# Fitting a minibinder to a Fusarium ketopantoate reductase domain protein

The target is a Fusarium protein annotated as containing a ketopantoate reductase C-terminal domain, and the sequence used here may be just one domain of it.

Target: MSGRAQLPSNKETNPSKAQLFIAINPPLNFSHKIDKIDFKIPSRWMIAVFNPVLTKWLTADGRQNENRYALIRGDAPPENSKLFEVAKIPASKLGDVEARIRSVLPDENPLGEIQFNCEYVREVLNNLVDGGIIGEHQTRDTFLAVEAYCLQLNKS

Starting binder, 66 residues: MTKREFFRKVFYDLRHGLGPTEEEVAEAYKIIEEMVESGEIRITDPEYLEFMNLVYNFVKDLQKRQ

Structure prediction before any mutation:
């Protein structure tokens, strides 16, 4: 019938900036009732990127796992995570952002089941700083804020 | 022996498979958490994460022996 639009639709052609986050999944309790150790698995650190043009998320958690790439694309941010915005990035640079994330390899020999995700996140952010995509001082300040947040989670 | 010397000994023993007792590991775990609270070690330091992984594996091994 009317495949013909009567009103011209002004598409949302204005560029939107992508958002780069550190995402924190809180500690998991790992109770062991035969001893005096009430062990908590440390908070997991991830990189998350929101693409406003596609309304899609890219998550990189740095785990070596059954999936060699550990990059997850989807309609939602990482589950059960608090997001800390590091920077807004022109959408035109998202290809370079993703390429730089892929270029940082997770530790191929993780220490047991707990991985050094915060080191992976640090390396990804350093790579983006080296590429001039994000600022060094704001990135460092955000990283320290995330560390402080994780300390507060350990206290609860 | 000071708390820090004790902690270092347990850490070394865990790292090298030298079989610290459950009580020794529990005390060392308490000590590193105190060091985090005081700011002596950061939760982002590789040393902290290595120790936490060693304790996790130790606890898992204890569970398997039941």
């Amino acid at each position: 019938m009317s495949g013909r639009a009567q009103l011209p639709s002004n598409k949302e052609t204005n560029p939107s900036k992508a958002q780069l986050f550190i995402a924190i999944n809180p500690p998991l309790n790992f109770s062991h009732k035969i001893d005096k150790i009430d062990f908590k698995i440390p908070s997991r650190w991830m990189i998350a990127v929101f693409n406003p043009v596609l309304t899609k998320w890219l998550t990189a958690d740095g785990r070596q796992n059954e999936n060699r790439y550990a990059l997850i694309r989807g309609d939602a941010p990482p589950e059960n995570s608090k997001l800390f915005e590091v920077a807004k990035i022109p959408a035109s640079k998202l290809g370079d952002v993703e390429a730089r994330i892929r270029s940082v390899l997770p530790d191929e020999n993780p220490l047991g089941e707990i991985q050094f995700n915060c080191e992976y996140v640090r390396e990804v952010l350093n790579n983006l700083v080296d590429g001039g995509i994000i600022g060094e001082h704001q990135t460092r300040d955000t990283f320290l804020a995330v560390e402080a947040y994780c300390l507060q989670l350990n206290k609860s | 022996m000071t708390k820090r010397e004790f902690f270092r000994k347990v850490f070394y023993d865990l790292r090298h498979g030298l079989g610290p007792t459950e009580e020794e590991v529990a005390e060392a775990y308490k000590i590193i958490e105190e060091m985090v609270e005081s700011g002596e070690i950061r939760i982002t330091d590789p040393e902290y994460l290595e120790f936490m992984n060693l304790v996790y594996n130790f606890v898992k091994d204890l569970q398997k022996r039941q």

The site on the target includes a loop running from F30 to P42, the strand residue W45, a helical stretch from E113 to R122, and a helical face from F143 to K155. At the start, the binder's helices 2 and 3 lie against the target loop, with helix 3 also reaching I114. The binder's own connecting loop, R42 to T44, sits around the target's E147.

All structures and outcomes here are computed, not measured. Each mutant is built from the best design so far, the incumbent, and compared with it.

## Helices 2 and 3 along the target loop

Relative to the starting design, E37→Y and V59→L are predicted to make a better binder. On helix 2, the glutamate only grazes the target's K155, whereas tyrosine rests against L151 and K155. On helix 3, leucine keeps valine's contacts with the target's F30 and I37, gives up H32, and adds I34 and F39. The longer side chain plausibly fills this hydrophobic patch better, though the pair cannot be separated here. Both carry forward.

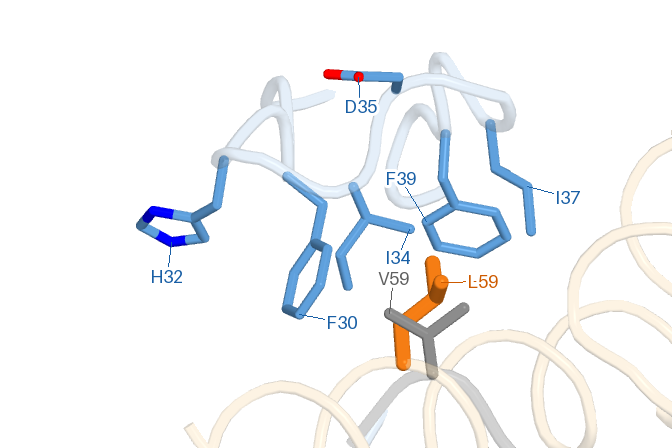
V59→L beside the target's F30, I34, I37 and F39, with the old side chain gray, the new one orange and target residues blue. These views use one predicted model apiece and draw its polar contacts as dashes; the discussion ignores those that don't recur across predictions.

In the mutant combining E22→N, Y48→Q, N53→F and Y56→F, predicted recognition is far poorer. No reliable bound arrangement emerges. In the incumbent, E22 touches the target's I34, Y48 brushes N154, N53 hydrogen-bonds to the I114 backbone, and Y56 lies among F30, F39, I41, E113 and I114. Phenylalanine cannot make the asparagine's bond, but any of these mutations could be responsible. None is kept.

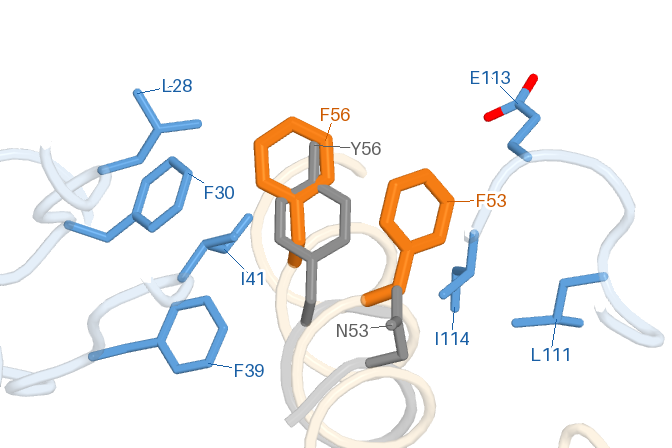
Y56→F and N53→F with the target's F30, F39, I41, L111 and I114.

With Y37→S introduced, predicted affinity rises. Serine gives up the tyrosine's contact with the target's L151 and only skims K155, so the contacts do not explain the gain. The ring is evidently dispensable, which hints that L59 supplied the earlier improvement. S37 joins the incumbent.

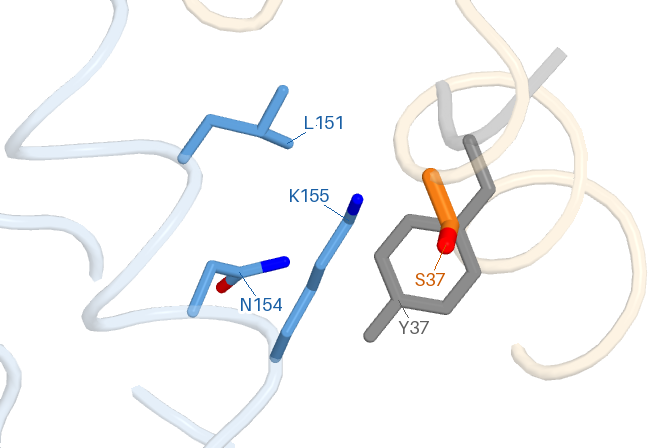
Y37→S near the target's L151, N154 and K155.

Compared with the incumbent, L59→F makes a poorer predicted binder. Phenylalanine still meets the target's F30, H32 and F39 but loses I37. The binder's Y48 gains the target's P42, while its E22 and E23 let go of K36, breaking a salt bridge. A rigid ring may fit this loop less comfortably than leucine, which stays.

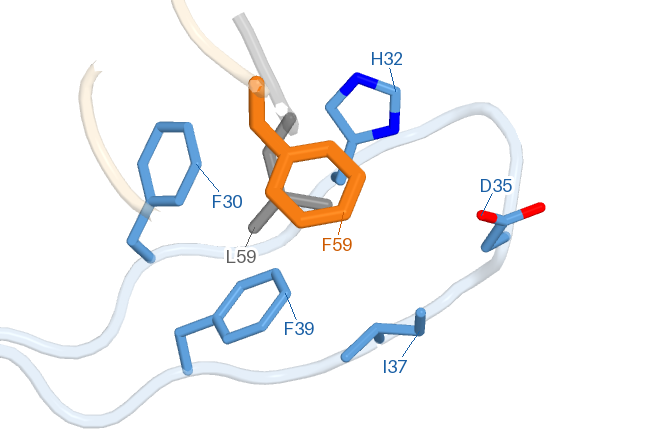
L59→F among the target's F30, H32, I37 and F39.

In the mutant with L49→A, V55→F, Y56→F and L62→P, all on helix 3, computed recognition is much poorer. Positions 49 and 55 keep their target partners, F116 and F39. Position 56 loses F30, I41 and its hydrogen bond to E113, and position 62 loses I34. The salt bridge to K36 also goes. Proline, lacking a backbone NH, may disrupt the helix, but its share of the loss is unknown. The incumbent stands.

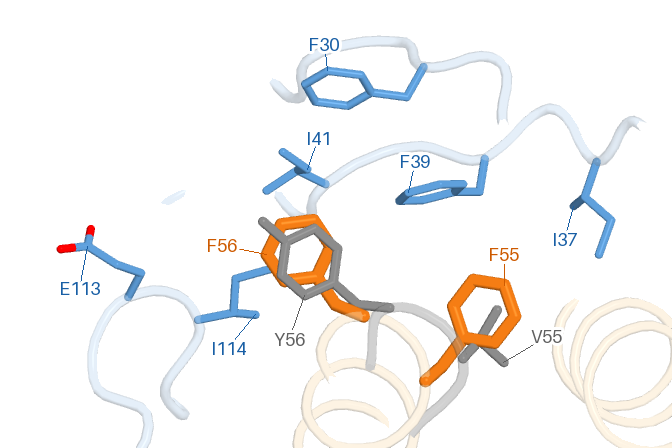
Y56→F and V55→F beside the target's F30, F39, I41, E113 and I114.

## Helix 3, from the target's I114 to the binder's tail

With N53→D introduced, the modelled affinity goes up. In the incumbent, asparagine leans on the target's L111 and I114. Aspartate sits against G112 and I114 and hydrogen-bonds to the backbone of E113, I114 and Q115. These residues begin a helix, where exposed NH groups and a partial positive charge suit a carboxylate, so D53 probably acts as a cap. The binder's L49, M52 and Q63 also gain contacts with Q115, I114 and F30, respectively. D53 is adopted.

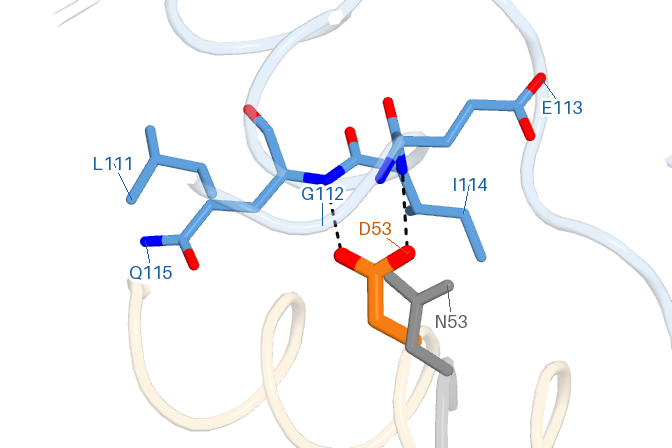
N53→D beside the target's G112, E113, I114 and Q115.

Relative to this incumbent, I43→T, D53→E, L59→M and Q63→E yield a far poorer predicted binder. The mutant cannot be placed on the target with any certainty. Its mutations disturb several regions at once: I43 against the target's E147, C150 and L151, the D53 cap, and the contacts of L59 and Q63 around F30. No single cause can be assigned, and all are dropped.

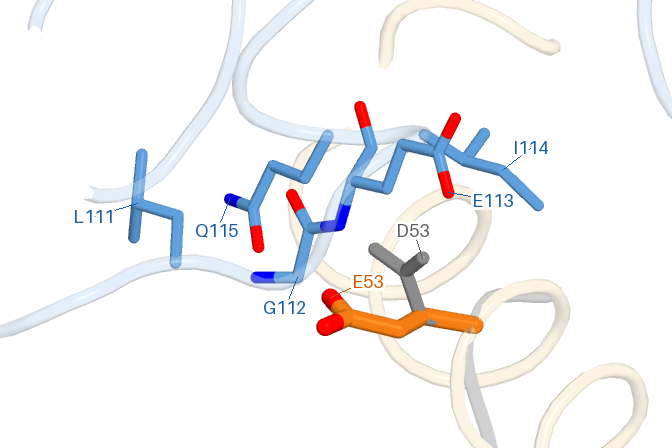
D53→E near the target's E113, I114 and Q115, with the mutant laid onto the earlier design's pose.

In the Q66→S mutant, predicted recognition is poorer. Neither side chain at the binder's last position holds a lasting contact with the target. The distant binder residue T44 loses the target's F143, but the contacts offer no clear link between that and the mutation. Q66 remains.

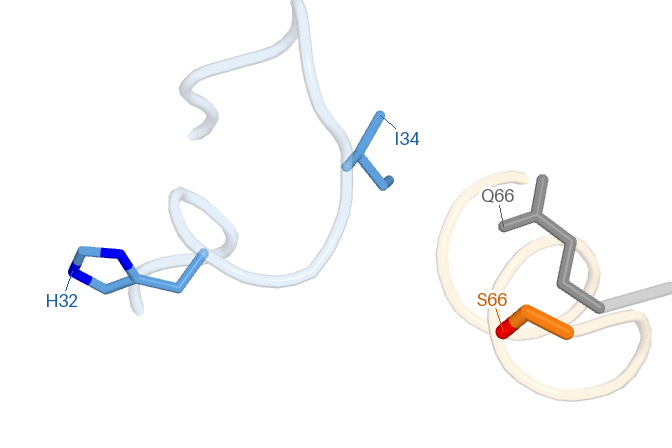
Q66→S with the target's H32 and I34.

With Y12→H, M52→L, Y56→L and Q63→D introduced, predicted affinity increases. Position 12, on helix 1, stays clear of the target. L52 keeps methionine's contacts with the target's F39, P42 and I114, while L56 keeps F30, F39 and I41 but releases I114. D63 trades contact with F30 for a hydrogen bond to H32. The binder's I43 also gains N154, and its L49 gains I114. Leucines favor helices and suit this oily surface, but the credit belongs to the whole set, which becomes the incumbent.

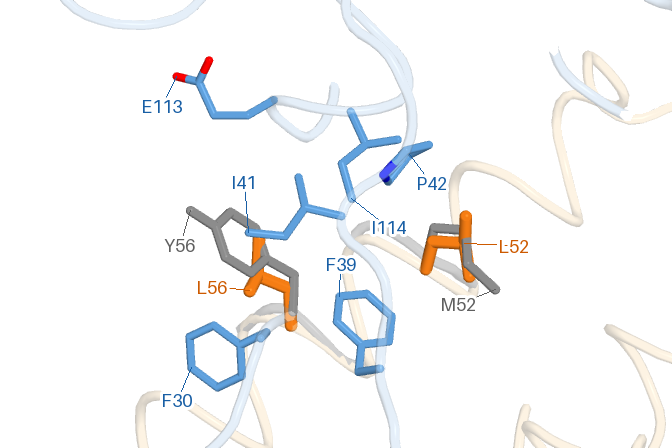
Y56→L and M52→L against the target's F30, F39, I41, P42 and I114.

## The rim at the target's D35 and K36

Compared with the incumbent, E23→N gives an equivalent predicted binder. On helix 2, asparagine replaces glutamate's salt bridge to the target's K36 with a hydrogen bond to the same residue. The charge pair seems to add little, and E23 is retained.

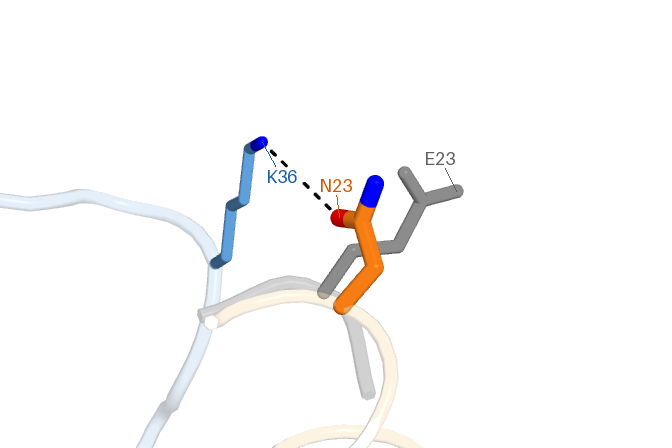
E23→N next to the target's K36.

In the E23→R mutant, computed recognition is essentially intact. The reversed charge switches partners, leaving the target's K36 for a salt bridge with D35. Nearby contacts reshuffle: the binder's V25 moves from the target's I37 to I34, and its L59 loses H32 and I37. With opposite charges side by side, this rim can apparently accommodate either sign. The incumbent is unchanged.

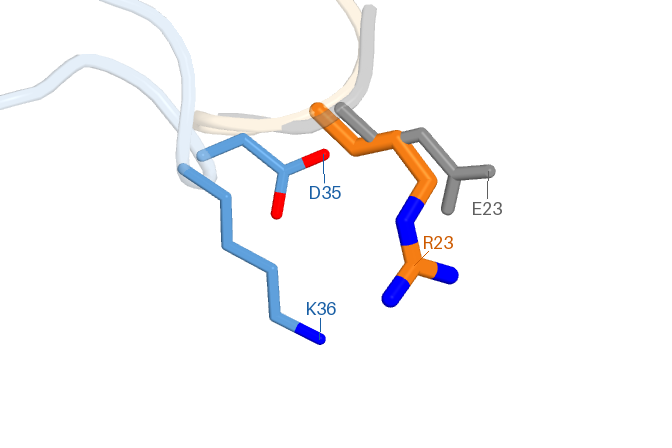
E23→R beside the target's D35 and K36.

With E22→K introduced, predicted affinity holds steady. Position 22 exchanges contact with the target's I34 for a salt bridge to D35, while the binder's E23 loses its bridge to K36 and V25 loses I37. The gain and losses may simply cancel, so E22 stays.

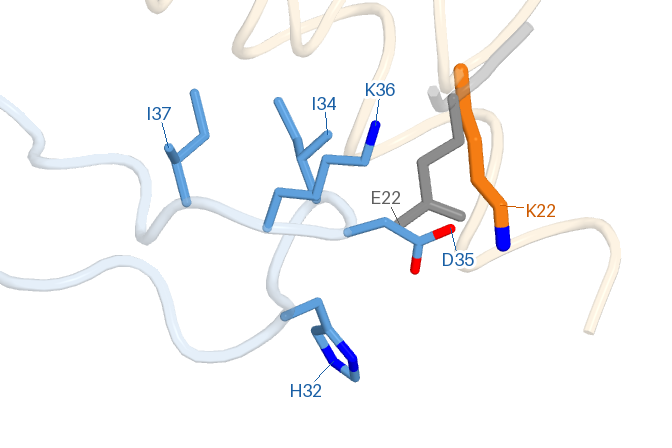
E22→K near the target's I34, D35 and K36.

## The middle of the interface and its flanks

Relative to the incumbent, Y48→F makes a far poorer predicted binder. No trustworthy complex is obtained, although this helix 3 tyrosine makes only glancing contact with the target's N154. That contact does not explain so large a loss. The hydroxyl, the only group removed, might support the binder's own fold or suit a partly solvated position. Y48 is kept.

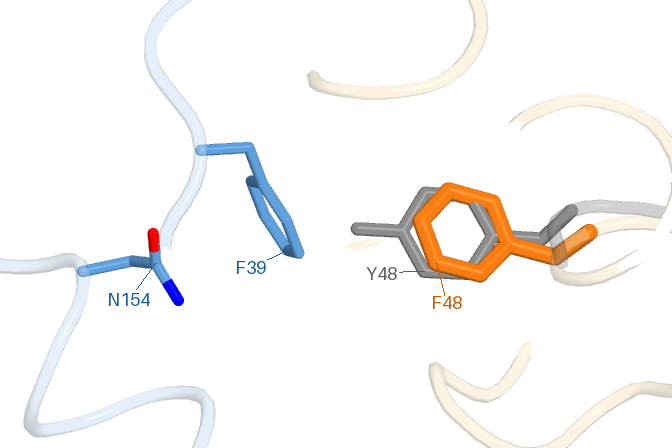
Y48→F with the target's F39 and N154.

In the L52→H mutant, predicted recognition is much poorer. Histidine touches the same target residues as leucine, F39, P42 and I114, but probably pays to bury its polar ring among them. Elsewhere, the binder's T44 backbone gains a hydrogen bond to R122, while its E33 and I43 lose N154 and its D63 loses H32. L52 stays.

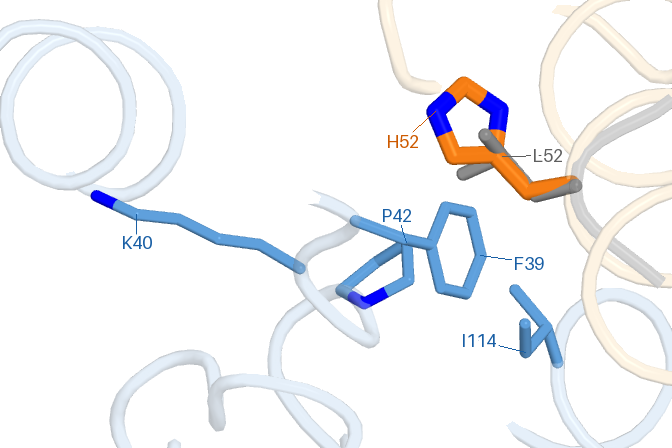
L52→H among the target's F39, P42 and I114.

With P46→A and D53→E introduced, computed affinity falls steeply. The model finds no dependable placement. P46 lies only lightly against the target's Q115 and E119, though it may shape the start of the binder's helix 3, and D53 supplies the backbone cap. Either mutation could matter, and neither is kept.

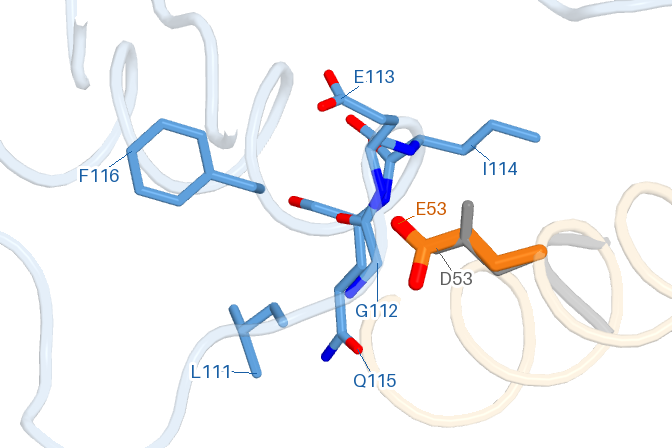
D53→E by the target's E113, I114 and Q115, with the mutant superimposed on the earlier design's pose.

Compared with the incumbent, Y29→R, T44→S, D53→E and L59→I give a far poorer predicted binder. Arginine keeps the target's F39 but loses I37, and bonds to the backbone of D38 instead of K40. S44 retains threonine's partners and adds a hydrogen bond to R122, while I59 retains leucine's. E53 loses the Q115 backbone, and the binder's D63 loses H32. Many contacts survive, perhaps with a worse fit, and the set is discarded.

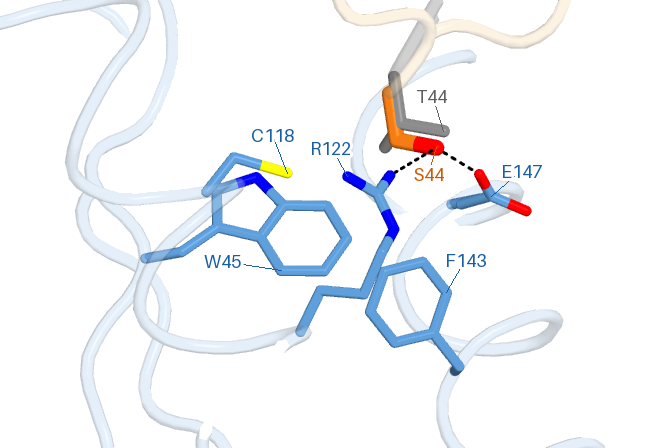
T44→S among the target's W45, C118, R122, F143 and E147.

In the mutant with A26→G, Y29→F, E33→D and D53→I, modelled recognition is far poorer. On helix 2, G26 nearly loses the target's I37, F29 loses both I37 and the bond to the K40 backbone, and the shorter D33 no longer hydrogen-bonds to N154. I53 shifts to L111 and F116, its side chain unable to cap the helix. The combined loss of polar anchors is a plausible cause. The incumbent remains.

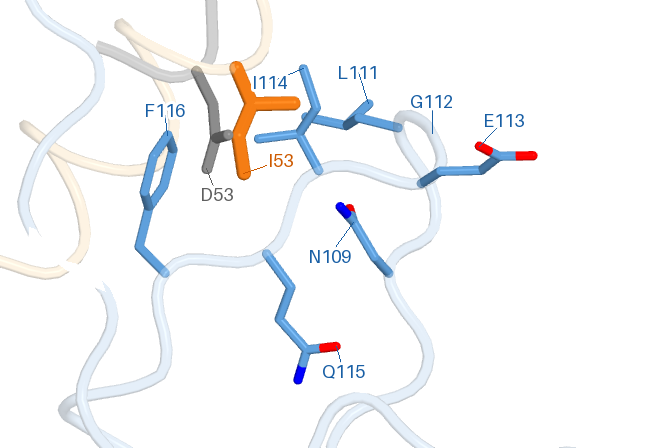
D53→I near the target's L111, I114, Q115 and F116.

With D53→E alone introduced, predicted affinity falls. Glutamate still bonds to the backbone of the target's E113 and I114 and adds contact with L111, but misses Q115. The binder's L62 gains I34, while its D63 loses H32. Since the charge is unchanged, the extra methylene probably misplaces the cap. This loss is milder than in the combinations containing E53, suggesting that their other mutations also hurt. D53 stays.

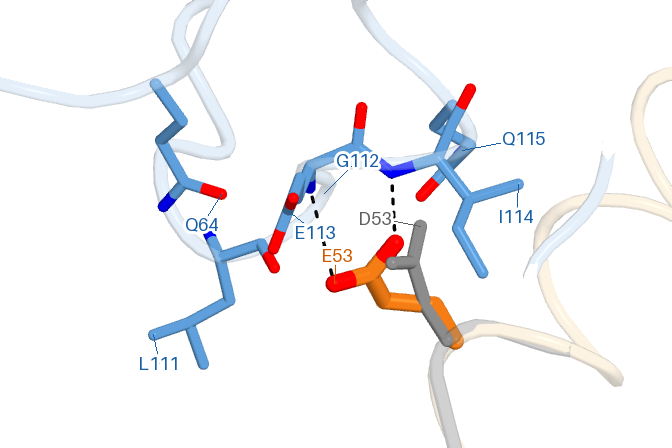
D53→E beside the target's L111, E113, I114 and Q115.

Relative to the incumbent, E22→Y and L62→Y make an equivalent predicted binder. Y22 leaves the target's I34 to rest on I37 and hydrogen-bond to its backbone. Y62 loses leucine's contact with H32, and the binder's V25 loses I37. The extra bulk brings no net benefit at these edges, and neither mutation is adopted.

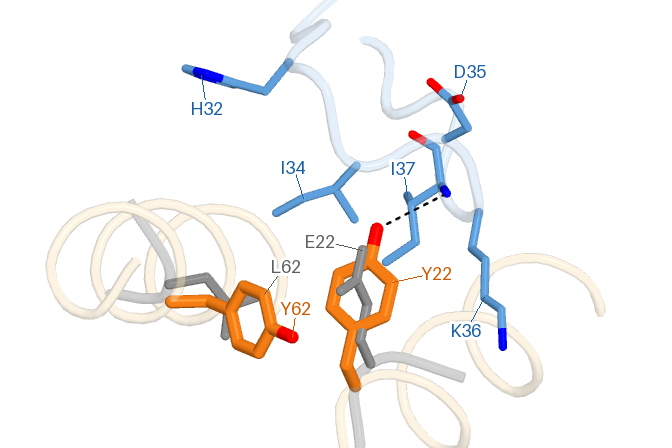
E22→Y and L62→Y near the target's H32, I34 and I37.

## What this target wants from a binder

The best design carries Y12→H, E37→S, M52→L, N53→D, Y56→L, V59→L and Q63→D. It is predicted to bind far better than the starting design, and its interface is modelled with confidence.

Final binder: MTKREFFRKVFHDLRHGLGPTEEEVAEAYKIIEEMVSSGEIRITDPEYLEFLDLVLNFLKDLDKRQ

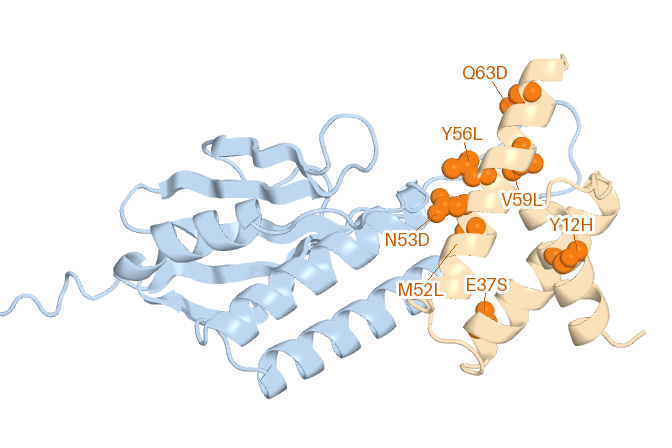
The whole final complex, with the target pale blue, the binder pale orange and side chains that differ from the start as orange spheres.

The predictions favor a hydrophobic face on helix 3, with leucines at binder positions 52, 56 and 59 and valine at 55, covering the target's F30, I37, F39, I41, P42 and I114. Beside it, they favor aspartate at 53, whose short reach suits the target's E113–Q115 backbone.

The favored design also keeps Y29 against the target's F39 and K40 backbone, R42, I43 and T44 around E147, and hydrogen bonds from E33 to N154 and D63 to H32. These roles, like that of leucine at 56, rest on contacts and combined mutations, so they are less certain.

At the rim, serine suffices at binder position 37, and positions 22 and 23 tolerate either charge. The predictions argue against histidine at 52, phenylalanine at 59 and a longer acid at 53. They also favor keeping Y48, hydroxyl included, and Q66, even though neither makes much contact with the target.